Nanobody mutations at the surface of a bacterial four helix bundle protein

This site on a bacterial four helix bundle protein poses a mixed chemical problem. Its helices and loops present nonpolar, polar and charged groups, and a binder must fit their shape while compensating for the water it displaces.

Target sequence: MDADEFKNRTRTFAIRVIRLVEALPKNQTAKVIGNQLLRCGTSVGANYRASCRAKSPADFIAKMAIVEEECDESIYWMELIAEAGLMNEKRLTDLKNEANEILSMVVASIKTARSRK

Starting nanobody: QVQLQESGGGLVQAGGSLRLSCTTSGRTRSVLAKSWFRQAPGEEREFVGAIILMIPMPYYADSVKGRFTISRDNAKNTFYLQMNSLKTEDTAVYYCAAGSGGDIYKPESYAYWGQGTQVTVSS

Computed backbone of the complex, before any changes:
Amino acid sequence: MDADEFKNRTRTFAIRVIRLVEALPKNQTAKVIGNQLLRCGTSVGANYRASCRAKSPADFIAKMAIVEEECDESIYWMELIAEAGLMNEKRLTDLKNEANEILSMVVASIKTARSRK
Amino acid sequence: QVQLQESGGGLVQAGGSLRLSCTTSGRTRSVLAKSWFRQAPGEEREFVGAIILMIPMPYYADSVKGRFTISRDNAKNTFYLQMNSLKTEDTAVYYCAAGSGGDIYKPESYAYWGQGTQVTVSS
């Protein structure tokens, strides 16, 4: 999977987060948690695009650390949505699995970018 | 589970150009890095260059920077080593390799290897 493919994958993830947040119940708890998920879930792709403009391996690593943080936080908010009973866990499973796959690839790319001669 | 096959090696005069191809097949989902290594007689395998999934810039050995370029054709599942301004010191068996990450400069980081293709640069 190259950078253009991963840009598209993270963009698709962002759209799925938007759809999920739109389906949340109209109560205060769902509004607060939903706003958090919306911010971090859409930021994954935005920050990955920024990392693709990196000028060095060190710059890439720094920018990808933000992608990692936003992706992990997205998983956390989805877990809270399920545990708080705001949405059925089965509806969240596929998106959480995608977030975990994205997170794993981001972590692996950071480790690889740290390679030294 | 991942098969690699090199092609395009041969005899070329110093200053000339040659393009190597590496076709990949099989289960490539776990592949994060694809690289070229070379080995001259009596020498250890030497890193030439690599592409890493999701990283926009290729990596090159200092000895080949500016002369060699790695590119890919995803439709053909192939990545290339374009070798320009060839020197007699570039004479070696060239291998493509694939791995799941780690230290890209070390052969030990690559689980899958091609059989190699000979490049000979005559003066």
């Amino acid at each position: 999977m190259d950078a253009d493919e991963f840009k598209n994958r993270t963009r698709t993830f962002a759209i799925r987060v938007i759809r999920l947040v739109e389906a949340l119940p109209k109560n205060q708890t769902a509004k607060v948690i939903g706003n958090q998920l919306l911010r971090c879930g859409t930021s994954v792709g935005a920050n990955y695009r920024a990392s693709c403009r990196a000028k060095s391996p060190a710059d890439f690593i720094a920018k990808m650390a933000i992608v990692e943080e936003e992706c992990d936080e997205s998983i956390y908010w989805m877990e809270l949505i399920a545990e708080a009973g705001l949405m059925n866990e089965k509806r969240l499973t596929d998106l959480k699995n995608e977030a975990n796959e994205i997170l794993s690839m981001v972590v692996a790319s950071i480790k690889t970018a740290r390679s030294r001669k | 589970q991942v098969q690699l096959q090199e092609s395009g090696g041969g005899l070329v005069q110093a200053g000339g150009s040659l393009r190597l191809s590496c076709t990949t097949s099989g289960r490539t989902r776990s592949v994060l890095a694809k690289s070229w290594f070379r080995q001259a007689p009596g020498e250890e395998r030497e890193f030439v260059g690599a592409i890493i999934l999701m990283i926009p810039m290729p990596y090159y050995a200092d000895s080949v920077k500016g002369r060699f370029t790695i590119s890919r054709d995803n439709a053909k599942n192939t990545f290339y080593l374009q070798m320009n301004s060839l020197k007699t010191e570039d004479t070696a068996v060239y291998y493509c390799a694939a791995g799941s990450g780690g230290d890209i400069y070390k052969p030990e980081s690559y689980a899958y290897w091609g059989q190699g293709t000979q490049v000979t640069v005559s003066s």

All structures and outcomes here are computed, and none is measured in the laboratory. Numbering is sequential along each chain and follows no antibody scheme. Every mutation is in the binder, and each mutant is compared with the parent, the best design so far.

Q: In CDR3, the backbone of Ile104 hydrogen-bonds to target Ser115. What does p.Ile104Ser do?

A: Predicted binding is weaker, and the parent stays. The mutant cannot be placed reliably on the target. Serine has the same backbone groups, so the loss of nonpolar bulk may be responsible.

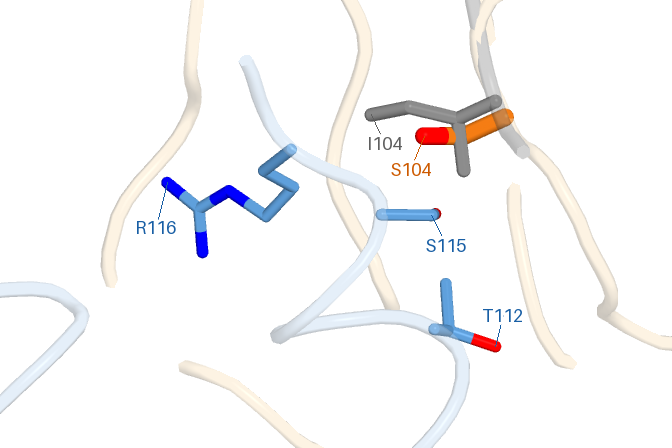
The p.Ile104Ser site with target Thr112, Ser115 and Arg116, showing the old side chain in gray, the new in orange and target residues in blue. These views use one predicted model apiece and draw its polar contacts as dashes; a bond that most other predictions lack is treated as absent in the text.

Q: Binder Arg29 forms a salt bridge with target Glu101, Leu53 rests on target Met1, the Gly102 backbone bonds to target Ser115, and Tyr105 lies against target Ser115, Arg116 and Lys117. How do p.Arg29Glu, p.Leu53Phe, p.Gly102Ser and p.Tyr105Leu fare together?

A: They weaken predicted binding and are dropped. No dependable pose emerges. Glu29 might repel target Glu101, but no single mutation can be blamed.

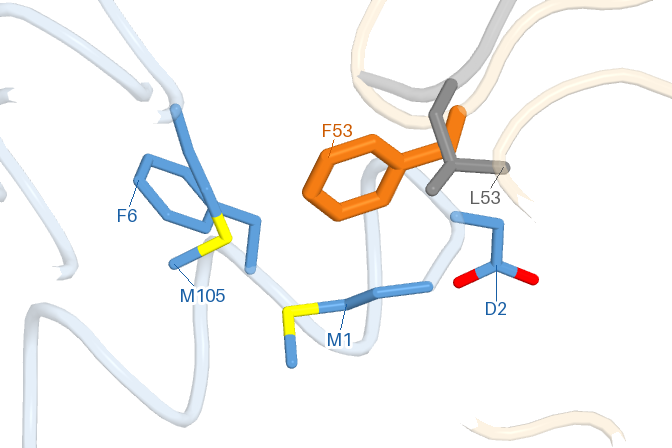
The p.Leu53Phe site with target Met1, Asp2, Phe6 and Met105.

Q: What if p.Tyr105Asp replaces the ring lying against target Ser115, Arg116 and Lys117?

A: The mutant is predicted to bind more weakly and is discarded. Its placement is uncertain, but a negative charge near these basic residues apparently does not make up for the ring.

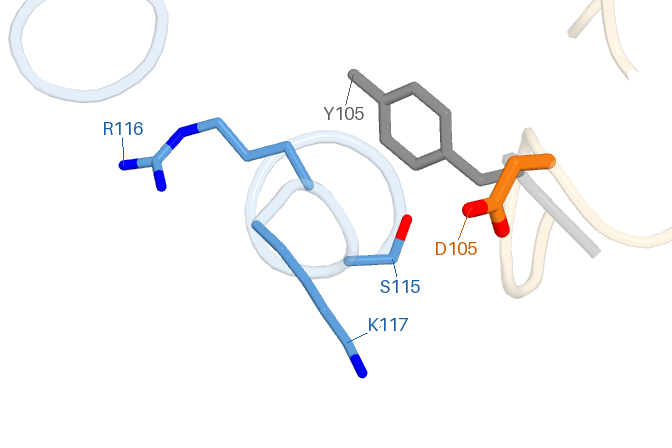
The p.Tyr105Asp site with target Ser115, Arg116 and Lys117.

Q: Beside the same target residues, what does p.Tyr105Phe do by removing only the hydroxyl?

A: Predicted binding is weaker, so tyrosine stays. There is no trustworthy structure to show why.

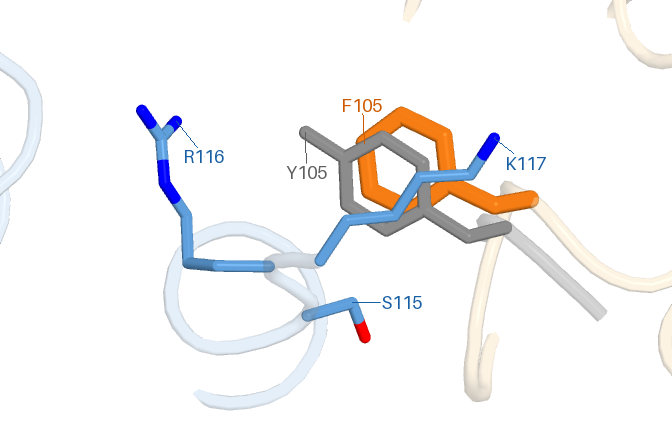
The p.Tyr105Phe site with target Ser115, Arg116 and Lys117.

Q: Leu32 in CDR1 grazes target Ala108, and Pro56 in CDR2 sits against target Cys52 and Phe60. What follows from p.Leu32Phe with p.Pro56Glu?

A: Predicted binding weakens, and neither is kept. Crowding, or a charge beside nonpolar surface, could be responsible, but the pose is too uncertain to tell.

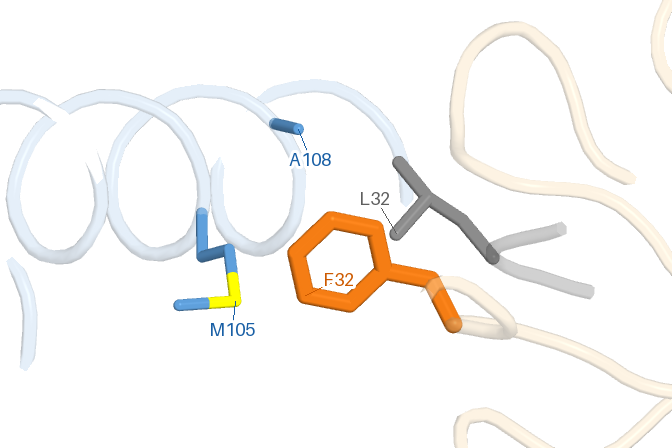
The p.Leu32Phe site with target Met105 and Ala108.

Q: Binder Leu53 touches target Met1, and Tyr105 covers target Ser115 through Lys117. What happens with p.Leu53Ile plus p.Tyr105Asp?

A: The pair gives weaker predicted binding and no reliable pose, so the parent stands. The aspartate is unfavorable alone, leaving the isoleucine's effect unknown.

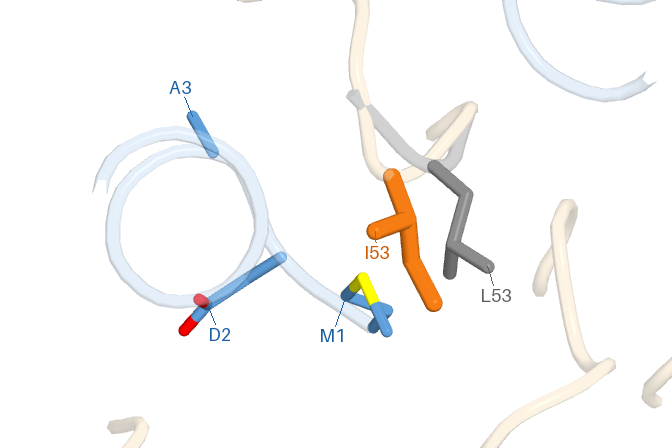
The p.Leu53Ile site with target Met1, Asp2 and Ala3.

Q: Met57 in CDR2 brushes target Ala54. What does p.Met57Phe do?

A: Predicted binding is stronger, and this mutant becomes the parent. The ring meets target Ser56, Pro57 and Phe60, probably suiting the proline and aromatic surfaces better than a flexible chain does. Binder Leu53 gains a backbone hydrogen bond with target Ala3, while binder Met54 loses its backbone bond to target Met1 and its packing against target Tyr48.

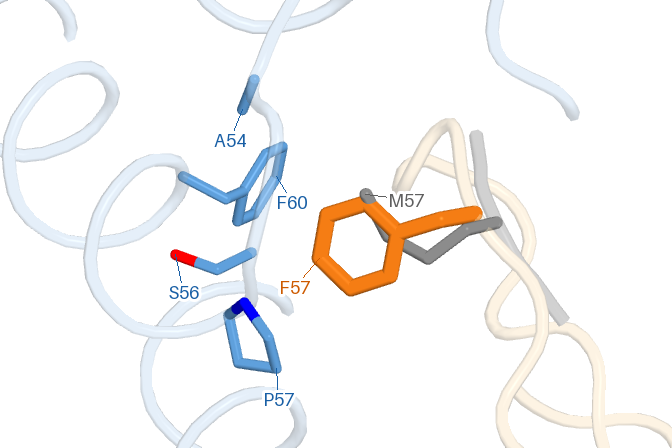
The p.Met57Phe site with target Ala54, Ser56, Pro57 and Phe60.

Q: Arg29 in CDR1 pairs with target Glu101, and Asp103 in CDR3 lightly contacts target Ser115 and Arg116. How do p.Arg29Ser and p.Asp103Asn fare?

A: Together they strengthen predicted binding, and both carry forward. Ser29 makes no lasting contact, while Asn103 lies against target Ser115 and hydrogen-bonds to the backbone of target Arg116. The amide may help because it can donate a hydrogen bond, though the two effects are not separated.

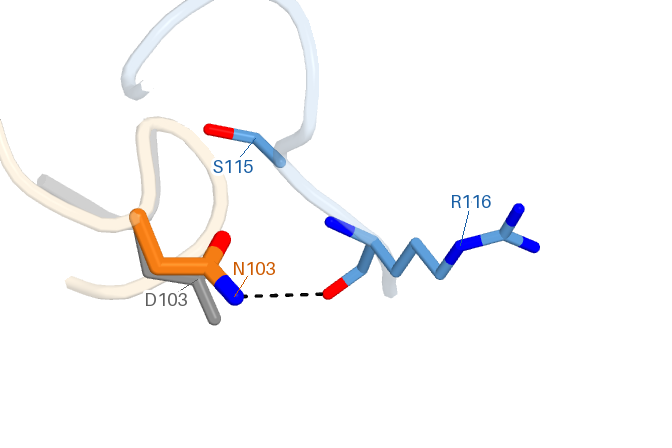
The p.Asp103Asn site with target Ser115 and Arg116.

Q: Binder Ile104 holds target Ser115 through a backbone hydrogen bond. What comes of p.Ile104Met?

A: Stronger predicted binding makes this the new parent. Met104 keeps the bond and settles against target Thr112 and Ser115, plausibly because an unbranched chain reaches farther. The binder's Gly102 backbone gains a bond to target Thr112, although contacts lapse between binder Phe57 and target Ser56, and between binder Tyr59 and target Pro57.

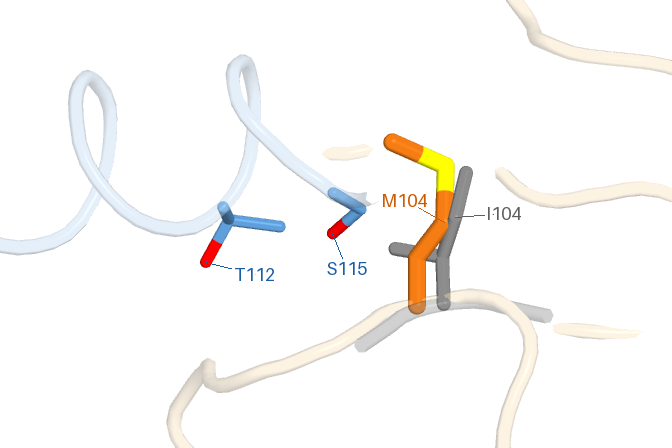
The p.Ile104Met site with target Thr112 and Ser115.

Q: Binder Leu53 touches target Met1 and bonds to target Ala3, while Pro56 meets target Cys52 and Phe60. What do p.Leu53Gly and p.Pro56Gly do together?

A: Predicted binding is weaker, and both are dropped. The backbone bond survives, but both positions lose their packing. New contacts from binder Met54 to target Tyr48 and binder Phe57 to target Ser56 apparently do not compensate. Two glycines may also loosen CDR2.

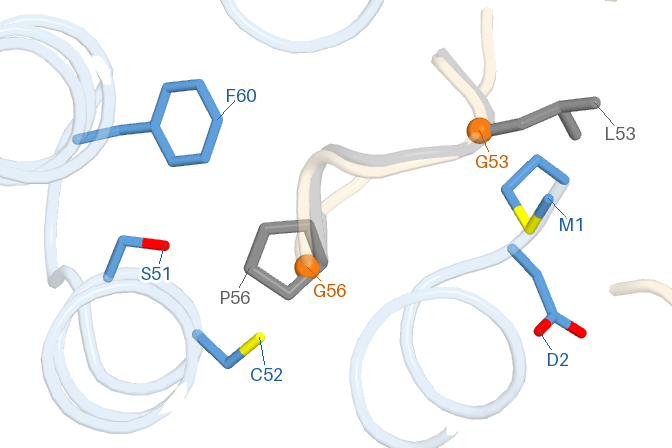
The p.Leu53Gly and p.Pro56Gly sites with target Met1, Asp2, Ser51, Cys52 and Phe60.

Q: Binder Phe57 rests on target Pro57 and Phe60. What is the effect of the reversal p.Phe57Met?

A: It weakens predicted binding, so phenylalanine stays. Methionine only skims target Ala54, supporting the idea that the ring fits this patch. Binder Ile52 replaces Ile55 against target Ala113, and binder Met54 loses target Val106.

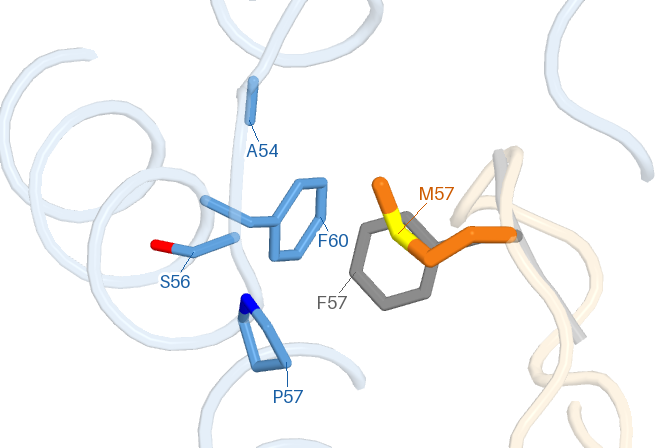
The p.Phe57Met site with target Ala54, Ser56, Pro57 and Phe60.

Q: Binder Asn103 contacts target Ser115 and bonds to the backbone of target Arg116. How does p.Asn103Ser fare?

A: Binding is predicted to be weaker, and asparagine stays. Serine keeps the hydrogen bond, but binder positions 102 to 104 each lose a contact with target Ser115, and binder Asp62 loses its salt bridge to target Lys117. The larger amide may help seat the loop.

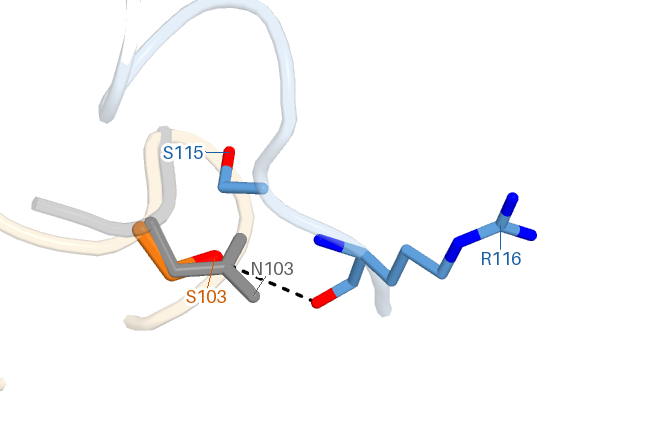
The p.Asn103Ser site with target Ser115 and Arg116.

Q: Binder Pro56 lies against target Cys52 and Phe60. What happens with p.Pro56Trp?

A: Predicted binding strengthens, and the mutation joins the parent. Tryptophan itself makes no steady contact in this model. Instead, binder Thr28 and Val31 form backbone hydrogen bonds with target Met1, and binder Leu32 shifts from target Ala108 to Met1. Binder Leu53 and Met54 lose contact with target Met1 and Val106, respectively. The benefit may come indirectly, through rearranged loops.

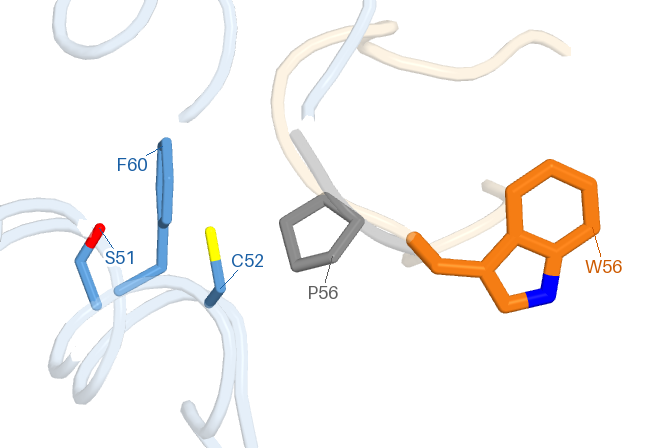
The p.Pro56Trp site with target Ser51, Cys52 and Phe60.

Q: Binder Met54 nestles among target Met1, Phe6, Tyr48 and Met105, with its backbone bonded to that tyrosine. What does p.Met54Leu do?

A: Predicted binding is about the same, so the parent stays. Leucine keeps all these contacts except target Met105, and binder Leu53 loses target Asp2. The pocket seems to accept either nonpolar chain.

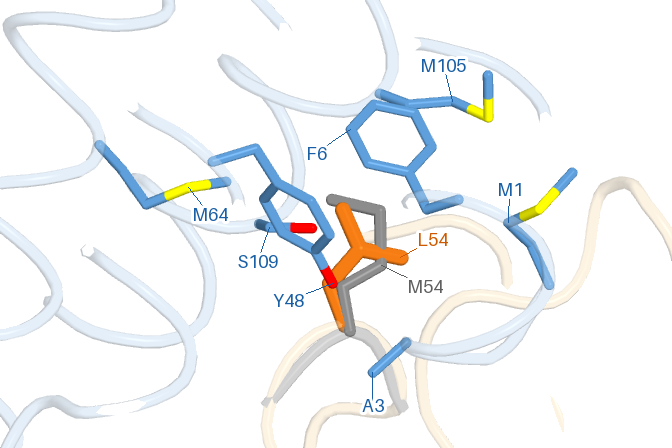
The p.Met54Leu site with target residues including Met1, Phe6, Tyr48, Met64 and Met105.

Q: Ile52 in CDR2 touches target Thr112 and Ala113. What follows from p.Ile52Leu?

A: Predicted binding hardly changes, and isoleucine stays. Leucine reaches the same residues, suggesting that branch position matters little here, though binder Met54 loses target Met105.

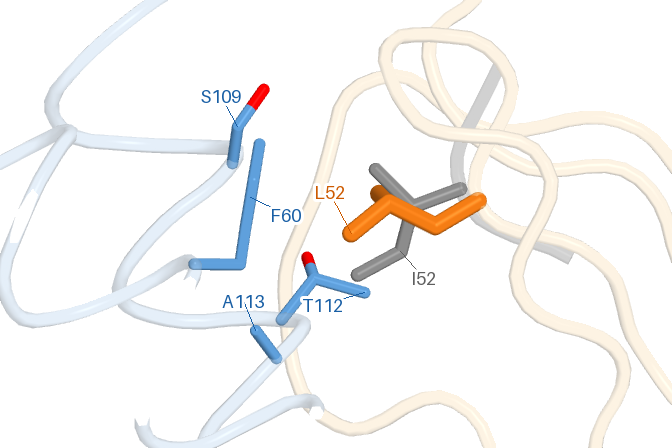
The p.Ile52Leu site with target Phe60, Ser109, Thr112 and Ala113.

Q: In the binder, Ala33 of CDR1 has no steady contact, Met54 fills the pocket by target Phe6 and Tyr48, Ile55 touches target Phe60, and Tyr105 covers target Ser115 through Lys117. How do p.Ala33Val, p.Met54Leu, p.Ile55Gly and p.Tyr105Phe fare together?

A: Predicted binding is stronger, and all four are kept. Val33 reaches target Thr112, Leu54 adds target Met64 to the pocket contacts, Gly55 only grazes target Phe60, and Phe105 retains the tyrosine's partners. Binder Ile52, Leu53 and Gly102 gain contacts with target Ser109, Met1 and Ser115, respectively, while Leu53 loses target Asp2. No single mutation earns the credit. Alone, p.Met54Leu is neutral and p.Tyr105Phe is unfavorable in the starting design, so context may matter.

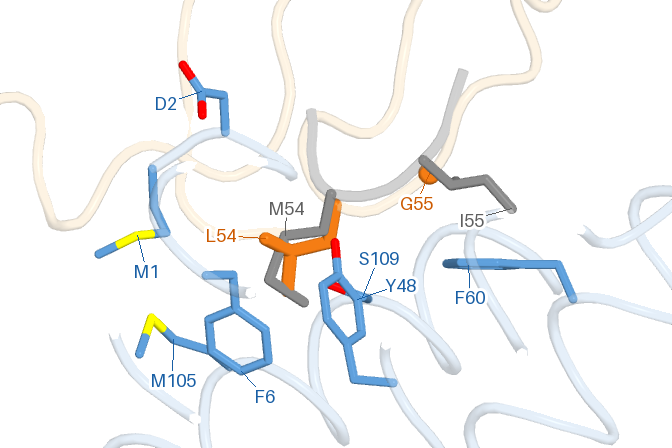
The p.Met54Leu and p.Ile55Gly sites with target residues including Met1, Phe6, Tyr48, Phe60 and Met105.

This last mutant is the best overall, with far stronger predicted binding than the start. It carries p.Arg29Ser, p.Ala33Val, p.Met54Leu, p.Ile55Gly, p.Pro56Trp, p.Met57Phe, p.Asp103Asn, p.Ile104Met and p.Tyr105Phe.

Final sequence: QVQLQESGGGLVQAGGSLRLSCTTSGRTSSVLVKSWFRQAPGEEREFVGAIILLGWFPYYADSVKGRFTISRDNAKNTFYLQMNSLKTEDTAVYYCAAGSGGNMFKPESYAYWGQGTQVTVSS

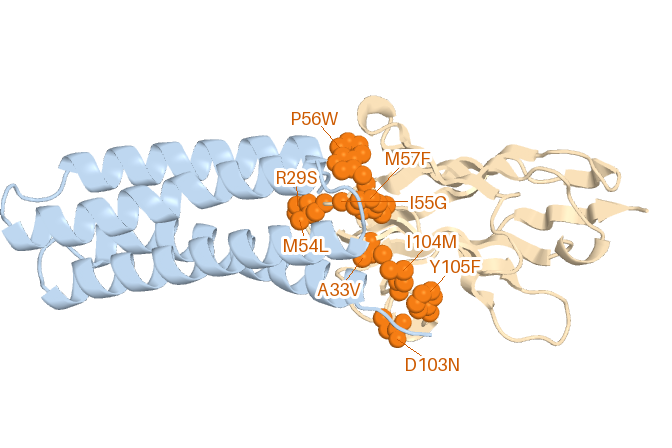
The final complex, with the target pale blue, the binder pale orange and side chains that differ from the start as orange spheres.

The predictions favor a largely nonpolar CDR2: an aliphatic residue at 52 against target Thr112 and Ala113, leucine or methionine at 54 beside target Phe6 and Tyr48, and phenylalanine at 57 against target Pro57 and Phe60. They prefer tryptophan to proline at 56, where it touches and hydrogen-bonds to target Cys52 in the final model. Backbone bonds from binder positions 28, 31 and 53 hold the target's N-terminus.

In CDR3, they favor asparagine at 103, methionine at 104 and an aromatic ring at 105, together covering target Thr112 and Ser115 through Lys117. The salt bridge from framework Asp62 to target Lys117 persists, whereas the one from binder position 29 appears dispensable. The predictions argue against serine at binder 103 or 104, aspartate at 105, and glycines at 53 and 56 together.